The target is a putative gamma-glutamylcyclotransferase from Carboxydothermus.

Target sequence: MKVFVYGTLMQNQKANFLLSRQKFLGPGEIYGFSLFKVSNWYPGVVRREGDRVKGEIYELVYEPEKTLARLDDYEGEGSLYQRILTKAIDLMDEEHEVFVYVYNGTVDEEKYIPYDQQPWQG

Starting minibinder sequence: SKEEELRELLKDLKELAKNATIENFDFAEAKRLLSIAFIVLGGSKEGIEEFRERMKKEMSGSEYRLIAPVFYSMLQ

The predicted pose of the binder on its target:
Amino acid sequence: MKVFVYGTLMQNQKANFLLSRQKFLGPGEIYGFSLFKVSNWYPGVVRREGDRVKGEIYELVYEPEKTLARLDDYEGEGSLYQRILTKAIDLMDEEHEVFVYVYNGTVDEEKYIPYDQQPWQG
Amino acid sequence: SKEEELRELLKDLKELAKNATIENFDFAEAKRLLSIAFIVLGGSKEGIEEFRERMKKEMSGSEYRLIAPVFYSMLQ
């Protein structure tokens, strides 16, 4: 069970402690998504063909079902975000099947974060 | 600084509740903003209560009444 994170759950971000007992697999990217500033406090990704998002891959090794439930609660799964399954590619070009939280709201195209400004910087 | 972040979080929470009704208030966003505030406060019970008192003092009654249930649900 693996998750791809691109916002407040990343290393050195405010919510990373929710992943503190999990295995950090390293930086990676997802494809077919665009990154947006959806709040002053957190980003979101939406489906967008031809684009990509930088983030981090974690394996849930400690209480994986409970950990995923805590992540769902933090991310407001089913309302603020939706958890989906996709593929991430790491820096060694290895493919990982990962959960990712996709933003359910509308985005402002002026808040698009281009790849050269990624990963999200807080 | 932590104080600057708390000030901006309070401003954003107030703006979220401004002119909102129970029918259109974004409870999910309010919960997310409060979650970030609790993180900034380091989970300090005293700090969290001080932040609640600050919200109550700085928001209108109608604004605070929308946010307070979300706040208390997170203390469970």

All structures and outcomes here are computed rather than measured, and real binding may differ.

## Round 1: position 36

The binder's Ile36, on helix 2, rests against the target's Lys14 and Trp41. What does the replacement Ile36→Val do?

The variant is predicted to bind far worse than the starting design, which remains the working design. It cannot be placed reliably on the target, so its contacts are unknown. Valine is only one carbon smaller, which suggests that the fit against these two target side chains depends on isoleucine's full reach.

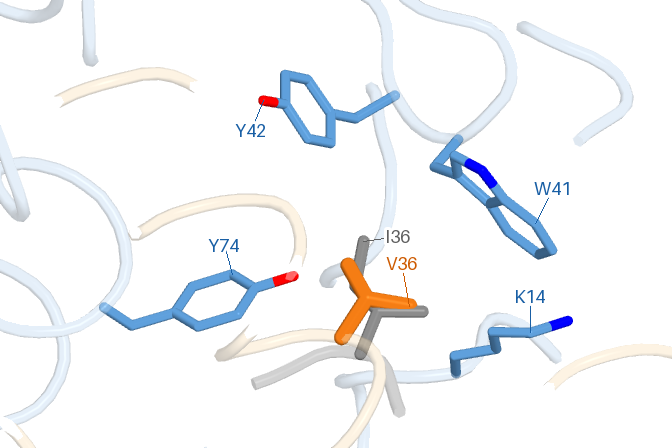
Ile36→Val, with the old side chain in gray, the new one in orange and target residues Lys14, Trp41, Tyr42 and Tyr74 in blue. Throughout, dashed lines are the polar contacts of just the one model drawn; the text goes by what most predictions agree on, which may be fewer bonds.

## Round 2: position 71

What comes of Phe71→Leu, at a site on binder helix 4 with no lasting target contact?

It is predicted to be advantageous, and Leu71 enters the working design. The leucine makes no lasting contact either, while the binder's Arg32 loses a hydrogen bond to the target's Tyr74. The contacts do not explain the gain, though altered packing within the binder might.

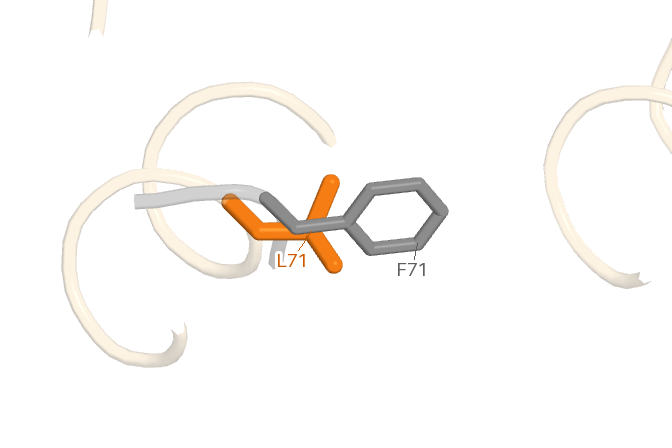
Phe71→Leu, with no target residue near enough to be drawn.

## Round 3: position 32

Arg32, on binder helix 2, forms a salt bridge with the target's Glu75, hydrogen-bonds to its Thr8 and lies against its Tyr42, Tyr74 and Leu80. How does Arg32→Asn fare?

This version is predicted to bind much worse and is dropped, with no credible bound arrangement emerging. Asparagine is short and neutral, so it probably gives up both the charge pairing and the long carbon chain that fits among the target's tyrosines and leucine.

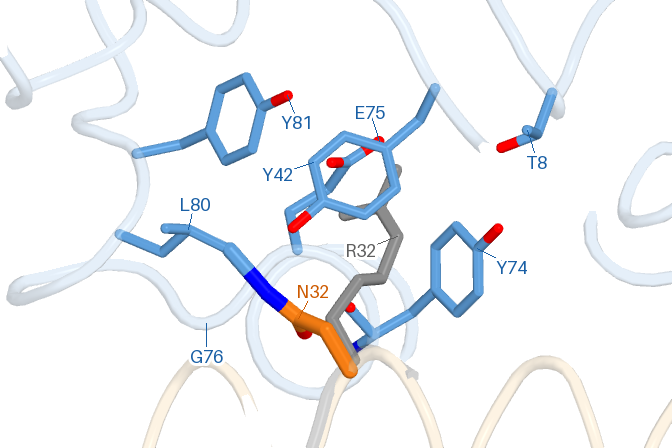
Arg32→Asn among target residues including Thr8, Tyr42, Tyr74, Glu75 and Leu80.

## Round 4: position 36

What if the binder's Ile36, in contact with the target's Lys14 and Trp41, takes the replacement Ile36→Trp?

The change is predicted to be severely damaging, so isoleucine stays. The binder's position on the target becomes uncertain, perhaps because the large indole ring finds no room. Together with the valine result, this points to a site that is particular about size and shape.

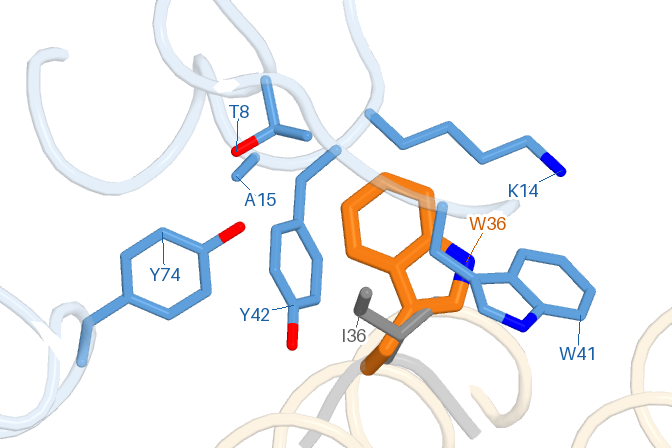
Ile36→Trp beside the target's Thr8, Lys14, Ala15, Trp41, Tyr42 and Tyr74.

## Round 5: position 28

Ala28, on binder helix 2, sits against the target's Leu80. What is the effect of Ala28→Arg?

With arginine here, the design is predicted to bind far worse, and Ala28 is retained. No dependable picture of the complex results. A methyl group suits close contact with leucine, whereas a long, charged side chain may crowd that nonpolar spot.

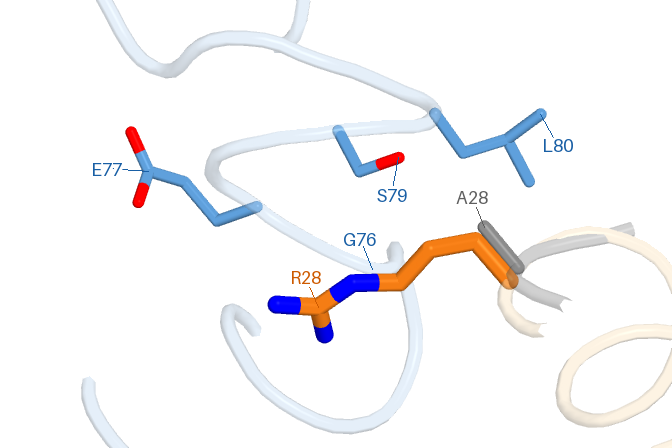
Ala28→Arg near the target's Gly76, Glu77, Ser79 and Leu80.

## Round 6: positions 29 and 32

The binder's Glu29, on helix 2, only grazes the target's Tyr42 and Leu80, while its Arg32 engages both, along with the target's Thr8, Tyr74 and Glu75. What do Glu29→Leu and Arg32→Gly do together?

The pair is predicted to be highly damaging, and neither is kept. How the variant would sit on the target is unresolved. Glycine has no side chain to make arginine's contacts and tends to destabilize helices, which could account for the loss, but the leucine's share cannot be separated.

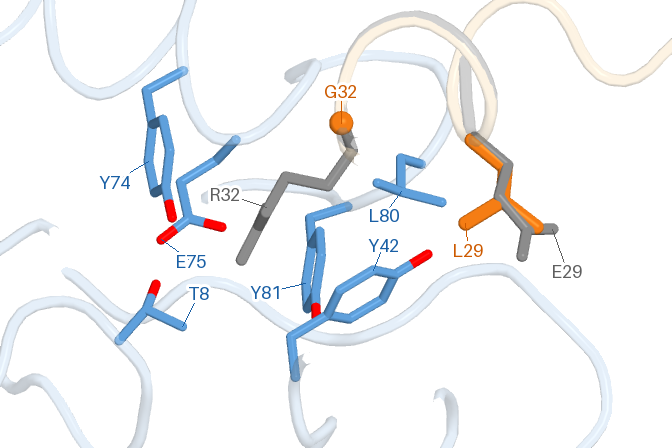
Glu29→Leu and Arg32→Gly overlaid on the earlier design's pose, with target residues including Tyr42, Tyr74, Glu75 and Leu80.

## Round 7: positions 9 and 12

On binder helix 1, Leu9 leans on the target's Trp41, and Asp12 hydrogen-bonds to the target's Asn40 and Trp41. How does the design respond to Leu9→Trp with Asp12→Ser?

It is predicted to bind much worse, so both original residues remain. The modelled complex is too uncertain to show new contacts. Tryptophan may be too bulky beside the target's own indole, and serine may be too short to keep the hydrogen bonds. Either or both could be responsible.

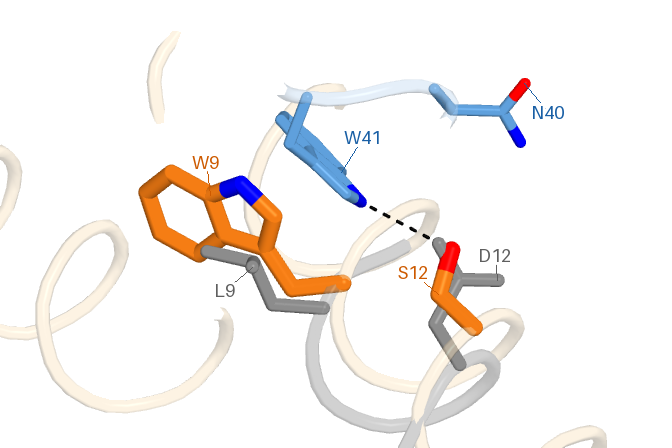
Leu9→Trp and Asp12→Ser next to the target's Asn40 and Trp41.

## Round 8: positions 29 and 32

What about Glu29→Phe with Arg32→Phe, where the binder's glutamate skims the target's Tyr42 and Leu80, and its arginine meets those two plus Thr8, Tyr74 and Glu75?

This combination is predicted to bind far worse and is set aside. It finds no convincing placement. Although this patch of the target is rich in tyrosine, rigid neutral rings cannot form a salt bridge and may fit poorly where a flexible chain lies. Neither replacement is tested alone.

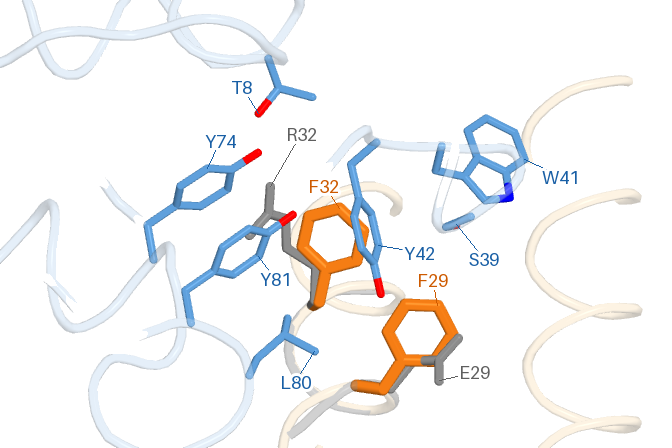
Glu29→Phe and Arg32→Phe overlaid on the earlier design's pose, with target residues including Trp41, Tyr42, Tyr74 and Leu80.

## Round 9: position 31

Lys31, on binder helix 2, makes a salt bridge with the target's Asp73. Where does Lys31→Leu lead?

The replacement is predicted to be very damaging, and the working design keeps its lysine. No trustworthy binding geometry remains. Leucine generally suits a helix but offers nothing to a carboxylate, so the missing charge pair is the likely cause.

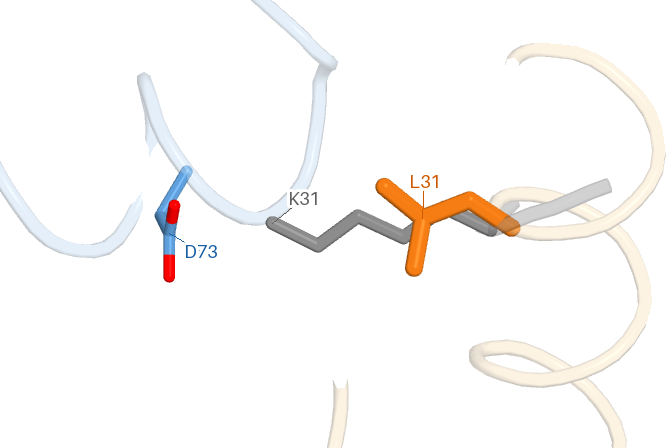
Lys31→Leu beside the target's Asp73.

## Round 10: position 33

Leu33, on binder helix 2, touches the target's Trp41. What follows from Leu33→Ser?

The serine variant is predicted to bind worse and is not carried forward. Ser33 has no persistent target contact, although the binder's Ile36 picks up one with the target's Tyr42. A small polar side chain probably leaves part of the tryptophan uncovered, and the added contact apparently does not compensate.

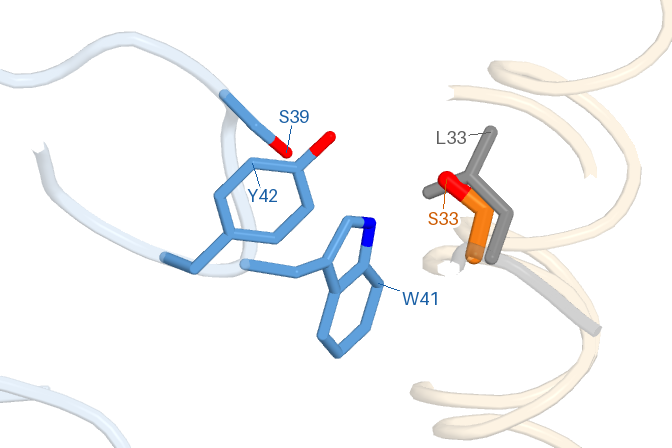
Leu33→Ser with the target's Ser39, Trp41 and Tyr42.

## Round 11: position 5

Glu5, on binder helix 1, forms a salt bridge with the target's Lys14 and lies along its Trp41. How does Glu5→Val compare?

It is predicted to bind far worse, so Glu5 stays. The variant has no well-defined place on the target. Valine lacks both the negative charge and the reach of glutamate, which plausibly costs the binder its link to the lysine.

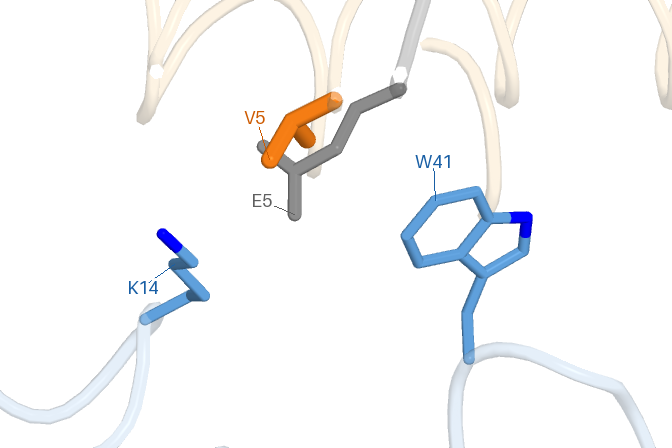
Glu5→Val near the target's Lys14 and Trp41.

## Round 12: positions 12 and 29

The binder's Asp12 hydrogen-bonds to the target's Asn40 and Trp41, and its Glu29 brushes the target's Tyr42 and Leu80. What happens with Asp12→Asn and Glu29→Met?

Together they are predicted to be strongly damaging, and both are discarded. The interface can no longer be modelled with confidence. Asparagine resembles aspartate in size but loses the charge and trades a hydrogen-bond acceptor for a donor. As in round 7, losing Asp12 is a plausible cause, but a second replacement again prevents a firm assignment.

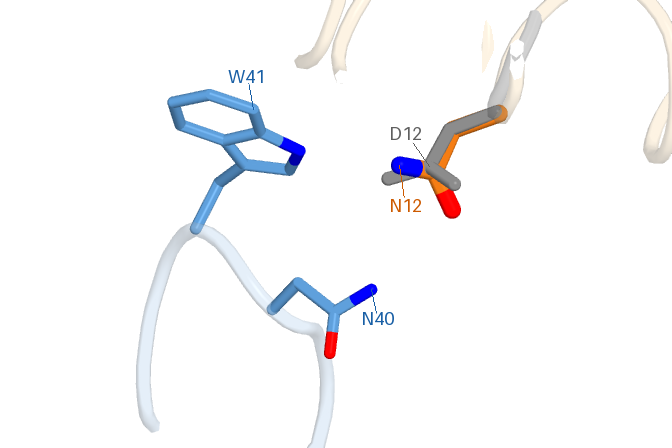
Asp12→Asn overlaid on the earlier design's pose, with the target's Asn40 and Trp41.

## Round 13: position 32

The binder's Arg32 pairs with the target's Glu75, hydrogen-bonds to its Thr8 and contacts its Tyr42, Tyr74 and Leu80. What does Arg32→Lys do?

The lysine version is predicted to bind better and becomes the working design. Lys32 keeps the salt bridge and the packing but not the hydrogen bond to Thr8, which therefore looks dispensable. A positive charge on a long, flexible chain seems to be what matters, and asparagine, glycine and phenylalanine all lack it. Lysine's slimmer tip may fit more easily, though the contacts do not establish why it surpasses arginine.

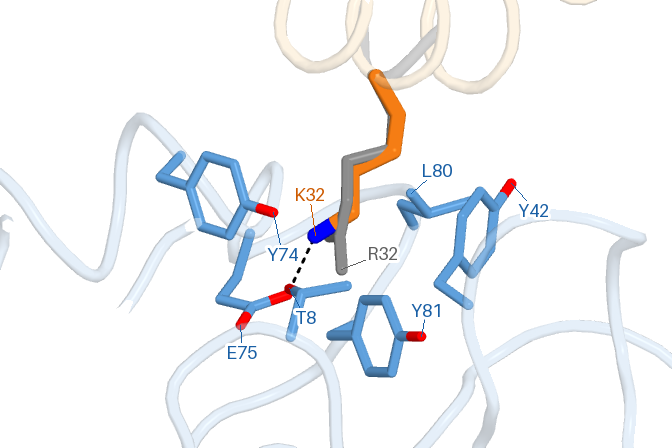
Arg32→Lys among the target's Thr8, Tyr42, Tyr74, Glu75, Leu80 and Tyr81.

## Round 14: position 10

Leu10, on binder helix 1, has no regular contact with the target. How does Leu10→Ile turn out?

It is predicted to be tolerated, with no clear gain, so the working design keeps Leu10. Isoleucine does not engage the target either, and exchanging similar nonpolar side chains here presumably disturbs little.

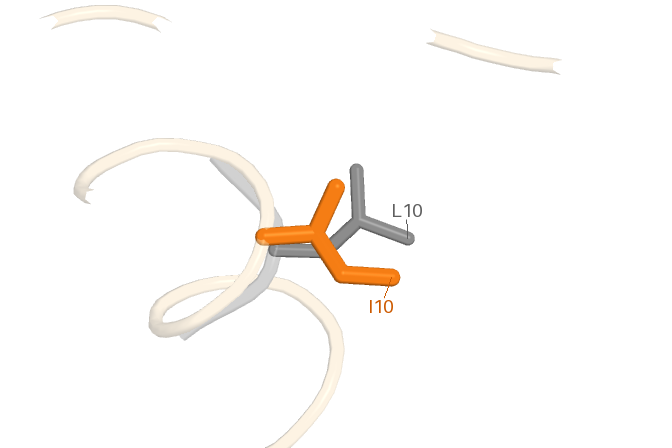
Leu10→Ile, with no target residue close enough to appear.

## Round 15: position 33

What does Leu33→Met do where the binder's leucine meets the target's Trp41?

The variant is predicted to bind about equally well, and Leu33 stays. Met33 preserves the tryptophan contact, while the binder's Lys32 gains one with the target's Tyr81. Set beside the serine result, this suggests that the position needs a sizeable nonpolar side chain but allows some freedom of shape.

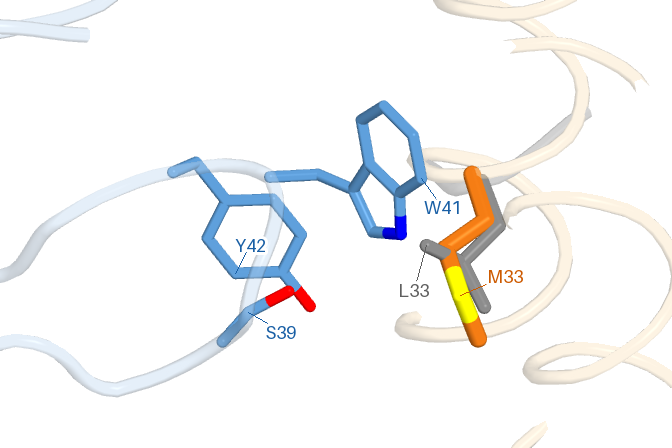
Leu33→Met with the target's Ser39, Trp41 and Tyr42.

## Round 16: positions 5 and 33

The binder's Glu5 and Leu33 both touch the target's Trp41, and Glu5 also pairs with the target's Lys14. What results from Glu5→Tyr with Leu33→Met?

This design is predicted to bind worse, and neither replacement is adopted. Both new residues contact Trp41, and Tyr5 lies against Lys14 without a salt bridge. The binder's Asp12 gains packing against Trp41, while its Ile36 loses touch with Lys14. Since Met33 alone is tolerated, tyrosine is the likelier cause, and like valine it removes the negative charge at position 5.

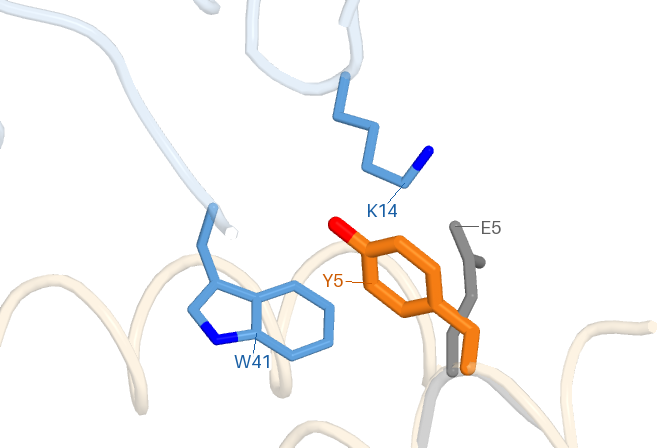
Glu5→Tyr near the target's Lys14 and Trp41.

## Round 17: positions 3 and 29

Glu3, on binder helix 1, makes no sustained target contact, and the binder's Glu29 only just reaches the target's Tyr42. How do Glu3→Gln and Glu29→Pro fare?

The pair is predicted to be advantageous, and both join the working design. Gln3 stays out of the interface, while Pro29 settles against the target's Leu80. Proline's compact nonpolar ring may suit that leucine, and proline is often accepted near the start of a helix. With no separate test, however, neither replacement can take the credit.

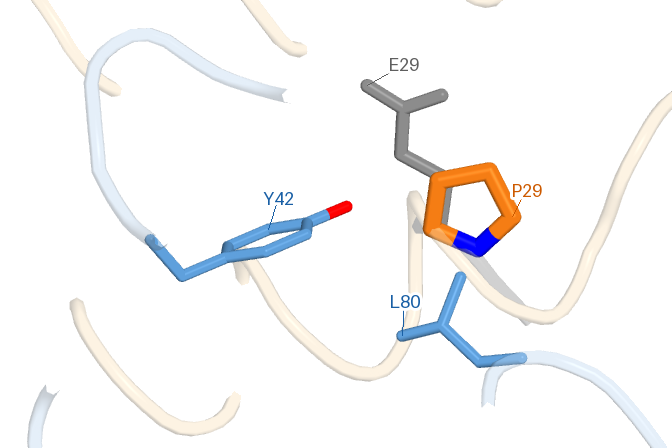
Glu29→Pro beside the target's Tyr42 and Leu80.

## The resulting design

The best design overall carries Glu3→Gln, Glu29→Pro, Arg32→Lys and Phe71→Leu. It is predicted to bind far better than the starting design, with a confidently modelled interface.

Final sequence: SKQEELRELLKDLKELAKNATIENFDFAPAKKLLSIAFIVLGGSKEGIEEFRERMKKEMSGSEYRLIAPVLYSMLQ

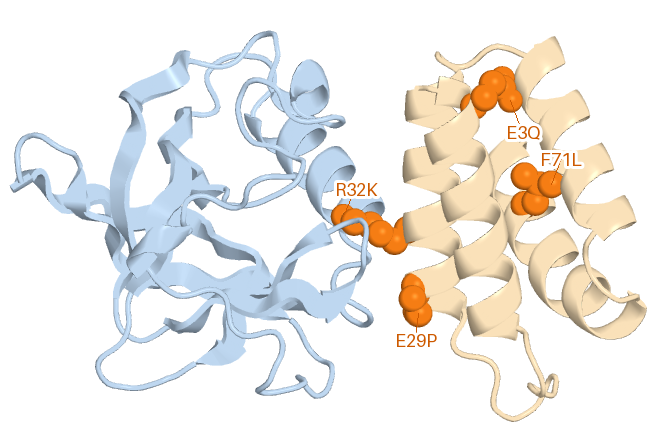
The whole final complex, with the target in pale blue, the binder in pale orange and the side chains that differ from the start as orange spheres.

## What does this target want from a binder?

The predictions favor closely fitted nonpolar contacts combined with salt bridges, carried by binder helices 1 and 2. The target's Trp41 is surrounded by the binder's Glu5, Glu8, Leu9, Asp12, Leu33 and Ile36. Position 36 prefers isoleucine to valine or tryptophan, while position 33 accepts leucine or methionine but suffers with serine. Leu9 and the hydrogen-bonding Asp12 look worth keeping, although that evidence comes from paired replacements.

The favored charges are glutamate at binder position 5 for the target's Lys14, lysine at 31 for its Asp73, and a long positive side chain at 32 for its Glu75, with lysine ahead of arginine. Against the target's Leu80, the best design places the compact Ala28 and Pro29. Its Ser35 meets the target's Tyr74, its Ile39 the target's Lys14, Ala15 and Phe17, and its Val40 that same lysine, but no alternatives are tested at these positions.

The predictions argue against removing the salt bridges, putting arginine at position 28 or shrinking the nonpolar side chains around the target's Trp41. They also favor leucine over phenylalanine at binder position 71, so residues outside the interface deserve attention too.